The surface that this binder covered on its target, thioredoxin-like isoform X1 from Hyloidea, ran from two helices across to a pair of strands and the turn joining them. It mixed hydrophobic side chains with charged and polar ones.

The target sequence: MEQIDDKQSMERVLRDAGEKPVVFSFISYSCPYCKSLLSLLENICQEMPGVIFKTVNAKVSGDLMNAFGITGVPHTFLFKNGIKLYEVIGANKDLLLKYLMEIKS

The starting design, a 90-residue minibinder: MSKEEKKKIKLSKMLLEFAKKVKNKEIKFMLEMFARAFKKYPAKKVVENFLEGPRVFGAGGEYDKKLKKDGISKEEFKNFRKEVKKEANK

Predicted starting complex, target first:
Amino acid sequence: MEQIDDKQSMERVLRDAGEKPVVFSFISYSCPYCKSLLSLLENICQEMPGVIFKTVNAKVSGDLMNAFGITGVPHTFLFKNGIKLYEVIGANKDLLLKYLMEIKS
Amino acid sequence: MSKEEKKKIKLSKMLLEFAKKVKNKEIKFMLEMFARAFKKYPAKKVVENFLEGPRVFGAGGEYDKKLKKDGISKEEFKNFRKEVKKEANK
Repeated sequence: MEQIDDKQSMERVLRDAGEKPVVFSFISYSCPYCKSLLSLLENICQEMPGVIFKTVNAKVSGDLMNAFGITGVPHTFLFKNGIKLYEVIGANKDLLLKYLMEIKS
Repeated sequence: MSKEEKKKIKLSKMLLEFAKKVKNKEIKFMLEMFARAFKKYPAKKVVENFLEGPRVFGAGGEYDKKLKKDGISKEEFKNFRKEVKKEANK
């Protein structure tokens, strides 16, 4: 699962995704809730090859954090066709899975 | 044709016409992507993403500089965004 850290990389991923859903998870590797979420995302990534998953390392992505008004991690955005459709604040795995099912349909 | 469908058509046209002025390929593609999104999503959702999108993907700096190289002033882009917001609220 690839890490991206700036606006330009995020824009490129969205441009190149076509109709595939794109998941950006803002995380910190020192955060226990983020570690738990990352384990789930790695499993989902293998099971959903039609969904693009990227991590954003909050410690080095200050511009992206500021652009989205993010003050805490984990924080996940789900995009499709360039449009942010869903947002998950914190490590709410059930809500993330619900939104993944909705965005694939 | 519903009021929502008429609004989507007009908003999509507004973005596509503005995109014709843009030479920067990345910004042009994003404008066209938003214009196409009106076919699939509510106008309010697309416009919210567009108005916040310049703020996330270059508004206030990166896109302003790139648009200036294309001869599009910061004020022109600001006025266009105001027009989009006005149309979305009709």

All structures and outcomes were computed, with effects on binding judged from models of the complex and never measured.

In the starting model, the binder's second helix lay against target E11, R15, E19 and N81 to I83. Its third helix reached from target I83 and K84 to the helical patch of M10, E11, L14, A67 and F68. Each round edited the template, meaning the best design so far, and every edit refers to a binder position.

Round 1 made A37S in the second helix, where the alanine had rested against target I83. The edit was computed to be unfavorable, and the binder could no longer be placed reliably. A hydroxyl beside isoleucine probably gave up water without finding a hydrogen-bond partner.

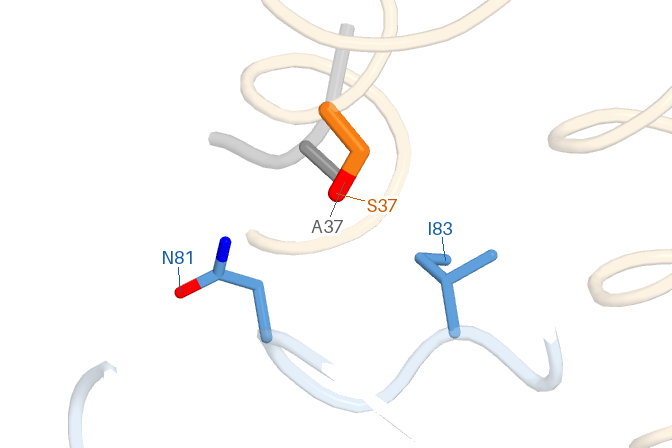
A37S near target N81 and I83, with the old side chain gray, the new one orange and target residues blue. Dashes in these pictures mark polar contacts in a single prediction; some don't hold up in repeat predictions, and the text doesn't count them.

Round 2 tried V56L in the third helix, replacing a valine that touched target A67 and F68. It was computed to be about neutral, so the template stayed. Leucine met target K7 and E11 instead, while binder P54 took over A67 and F68. Target E11 gained binder R55 but lost F57 and Y63, suggesting a roughly even exchange of contacts.

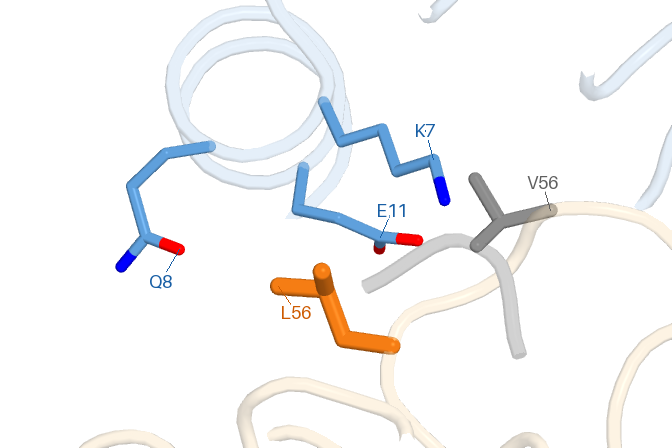
V56L with target K7, Q8 and E11, the old binder overlaid on the new pose.

In round 3, F34M replaced a second-helix ring that leaned on target I83. This was computed to be strongly unfavorable, leaving no trustworthy arrangement of the complex. Methionine is also hydrophobic, so the ring's shape and rigidity probably mattered.

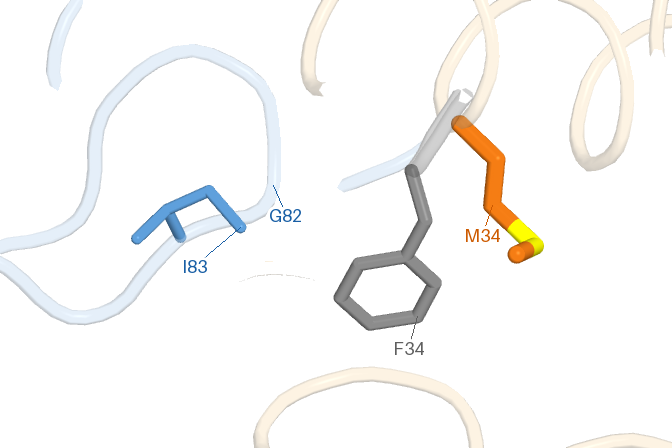
F34M beside target G82 and I83.

Round 4 introduced E26A, shortening a second-helix glutamate that lay along target R15. The effect was computed to be roughly neutral, and the edit was not kept. Alanine only grazed R15, which suggested that the original contact contributed little.

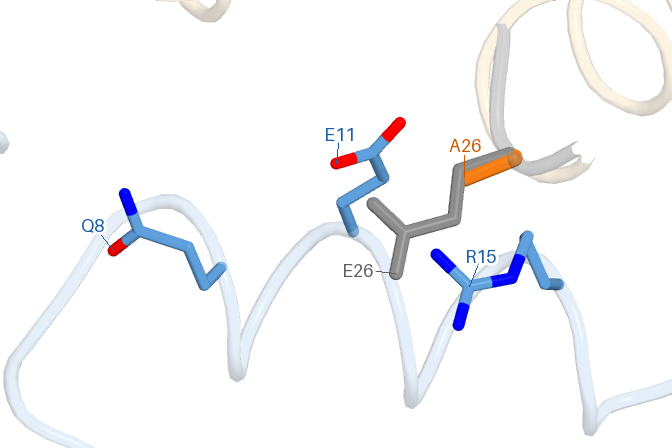
E26A with target Q8, E11 and R15.

Round 5 combined Y41W+K66R. The loop tyrosine had hydrogen-bonded to target N81 and touched N81, I83 and L85, whereas the fourth-helix lysine had no lasting target contact. The pair was computed to be strongly unfavorable, and the binder's placement became uncertain. Tryptophan is bulkier and lacks tyrosine's hydroxyl, a plausible cause, but neither edit was tested alone.

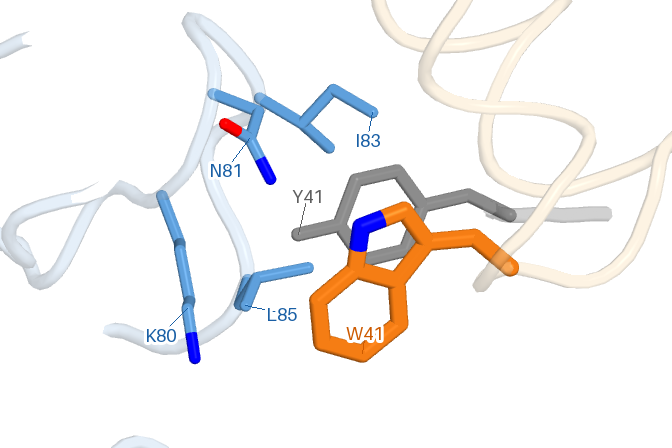
Y41W among target K80, N81, I83 and L85.

Round 6 made E62D at a fourth-helix position with no regular partner on the target. Computed to be about neutral, it left the template in place. Aspartate found no partner either, while binder E26 lost target R15 and binder Y63 lost its packing and hydrogen bond with target E11. Those contacts appeared dispensable here.

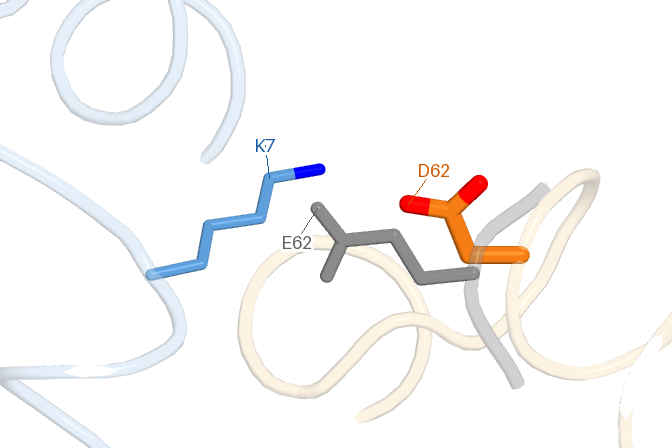
E62D shown with target K7.

Round 7 paired E26D+N49Y. The glutamate had touched target R15, and the third-helix asparagine had lain against target I83 and K84, hydrogen-bonding to the K84 backbone. Together the edits were computed to be strongly unfavorable, and no dependable pose emerged. A large ring may not have fitted where a small amide met the strand, although E26D could have contributed.

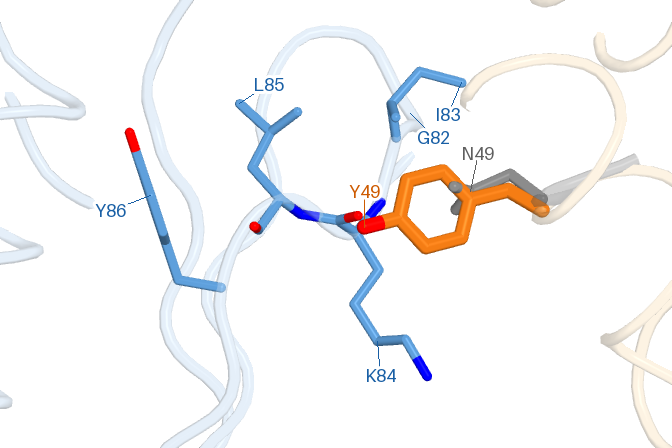
N49Y with target G82, I83, K84, L85 and Y86, the variant overlaid on the earlier design's pose.

Round 8 reversed a charge with K66E, at the fourth-helix lysine that lacked a steady target partner. The reversal was computed to be unfavorable, with the binder's position left in doubt. Direct contacts did not explain this result.

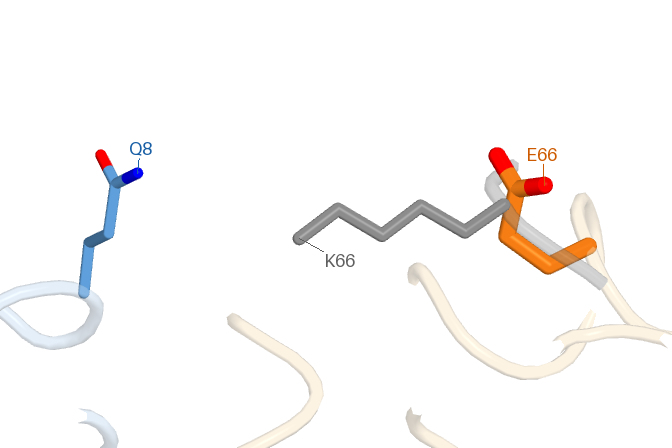
K66E shown with target Q8.

Round 9 tried E52L in the third helix, where the glutamate had made no consistent contact with the target. The edit was computed to be favorable and entered the template. Leucine only brushed target F68. A nonpolar neighbor may have suited that ring, or leucine may have supported the helix, but so light a contact settled little.

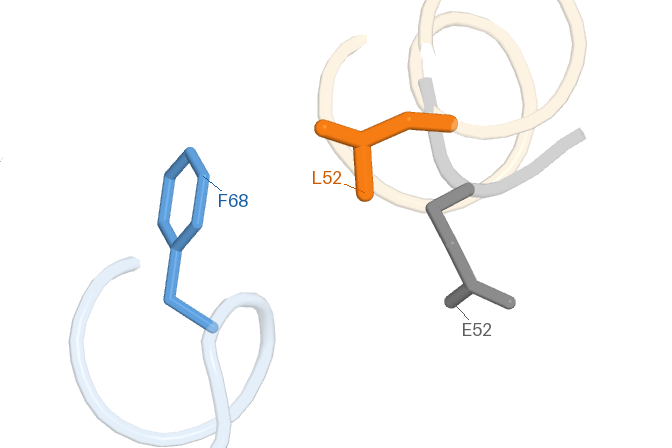
E52L beside target F68.

In round 10, N49V replaced the asparagine that, in the new template, touched target I83 and bonded to the K84 backbone. It was computed to be strongly unfavorable, and the model gave no reliable placement. Valine's side chain cannot form hydrogen bonds, so the link to the strand was probably lost.

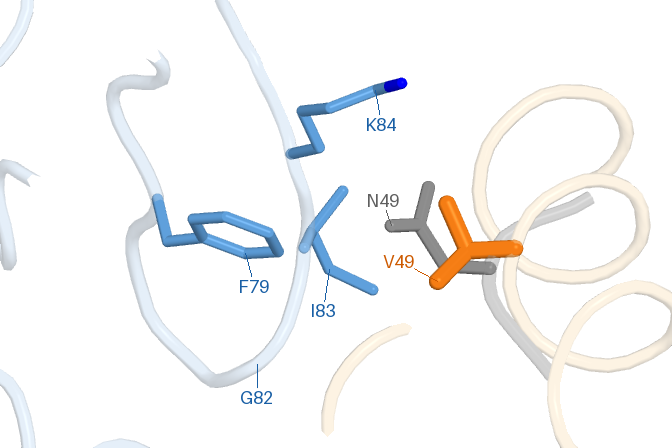
N49V with target F79, G82, I83 and K84, the variant superimposed on the earlier design's pose.

Round 11 made V56E at the valine lying against target A67 and F68. This change was computed to be strongly unfavorable and left the pose unresolved. Since leucine had been tolerated, the likely problem was a charge pressed against a nonpolar patch.

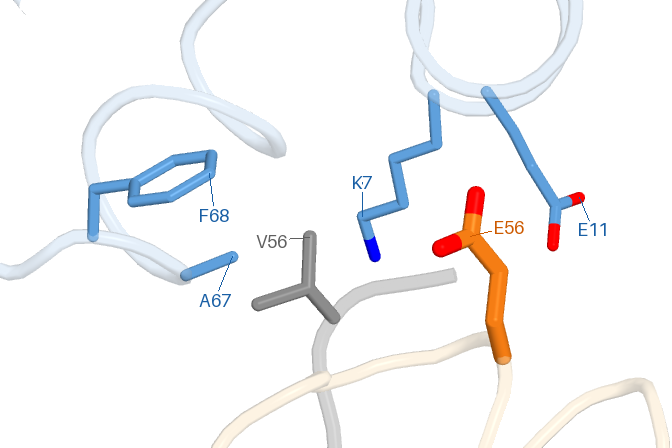
V56E with target K7, E11, A67 and F68, the variant overlaid on the earlier design's pose.

Round 12 tested N49L, again replacing the asparagine that met target I83 and the K84 backbone. Leucine was computed to be strongly unfavorable, with no convincing complex. It is closer to asparagine in shape than valine is, which strengthened the inference that the polar amide mattered.

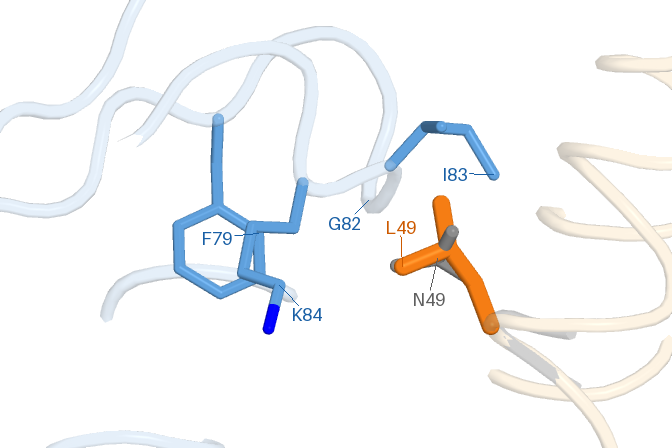
N49L with target F79, G82, I83 and K84, the variant placed on the earlier design's pose.

Round 13 added a methyl group through G53A, at a third-helix glycine without a persistent target contact. The edit was computed to be strongly favorable and joined E52L in the template. Alanine made no steady contact either, and binder R55 lost a hydrogen bond to the backbone of target A67. The benefit may therefore have arisen within the binder: alanine favors helices more than flexible glycine does, and could have steadied the segment carrying N49, V56 and F57.

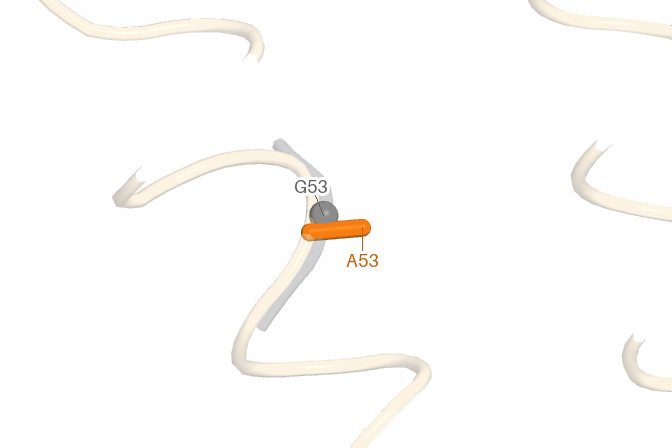
G53A, with no target residue close enough to be drawn.

Round 14 combined L52E+P54V in the third helix. The leucine had just reached target F68, and the proline had no stable target contact. The pair was computed to be favorable and became the template, retaining G53A. The restored glutamate now lay against target F68 and formed a salt bridge with K84, while V54 had no regular partner. Binder R55 regained its bond to the target A67 backbone and binder V56 reached target K7, although binder M30 and N49 lost their packing against target E11 and K84, respectively.

Proline lacks the backbone hydrogen that a helix uses for bonding, so replacing it may have helped position E52. That would explain why glutamate, previously bettered by leucine, now found partners, but this round could not divide the credit between the edits.

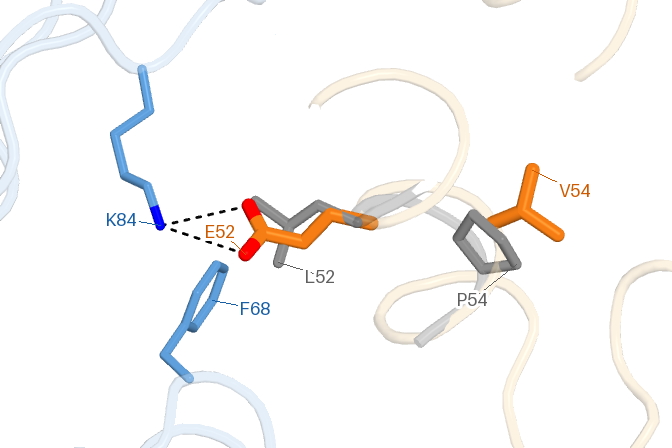
L52E+P54V with target F68 and K84.

Round 15 made V56I, enlarging the valine that now touched target K7, A67 and F68. The result was computed to be about neutral and was not carried forward. Isoleucine kept the same partners, while binder E52 lost its packing against F68. The patch seemed to accept an extra carbon without rewarding it.

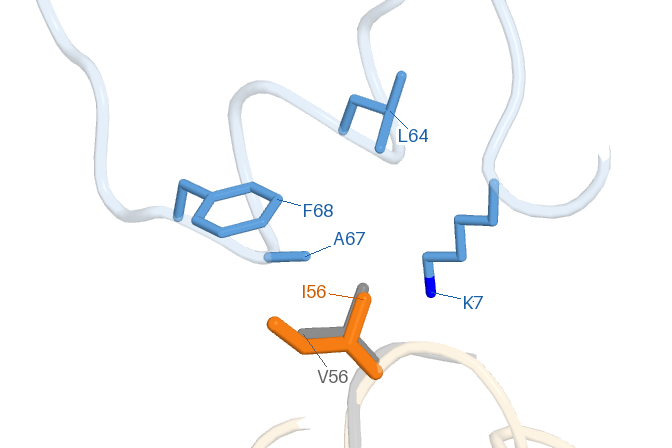
V56I among target K7, L64, A67 and F68.

Round 16 tried K45V, replacing a third-helix lysine that stretched over target I83 and L85. It too was computed to be roughly neutral, and the template stood. Valine only skimmed I83, suggesting that the lysine's packing was secondary to that of its neighbors.

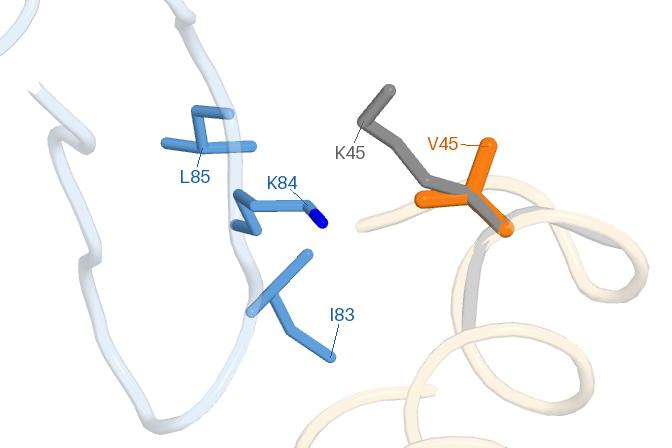
K45V near target I83, K84 and L85.

The best design was the template from round 14, computed to be strongly favorable relative to the start. Because position 52 had returned to glutamate, its only net edits were G53A+P54V, neither in steady contact with the target.

Its sequence: MSKEEKKKIKLSKMLLEFAKKVKNKEIKFMLEMFARAFKKYPAKKVVENFLEAVRVFGAGGEYDKKLKKDGISKEEFKNFRKEVKKEANK

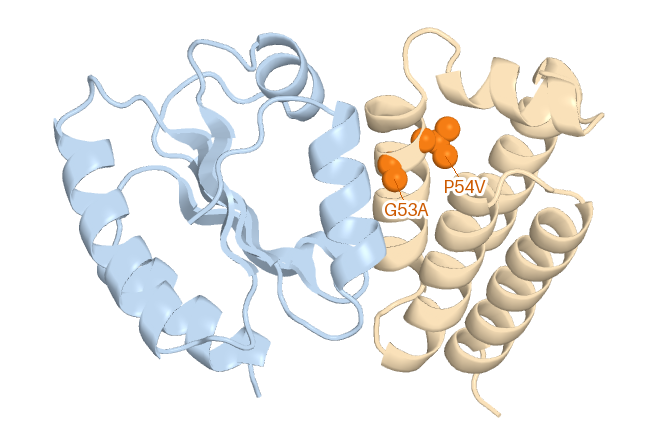
The whole final complex, with the target pale blue, the binder pale orange and side chains that differ from the start as orange spheres.

For this target, the predictions favored a binder that surrounded target I83 with an aromatic F34, a small nonpolar A37 and Y41, whose hydrogen bond reached target N81. They favored asparagine at 49, bonded to the target K84 backbone, and an aliphatic side chain at 56, where valine, isoleucine and leucine all served. Binder F57 covered target K7, M10, E11 and L14, and binder K40 paired with target E19, although neither was tested by an edit. Alanine at 53 with valine at 54 was preferred over glycine and proline, probably for a better-formed helix, and in that setting binder E52 could pair with target K84.

Binder positions 26, 45 and 62 each tolerated a shorter side chain. The predictions argued against serine at 37, methionine at 34, hydrophobic replacements at 49 and glutamate at 56 or 66, as well as the pairs Y41W+K66R and E26D+N49Y.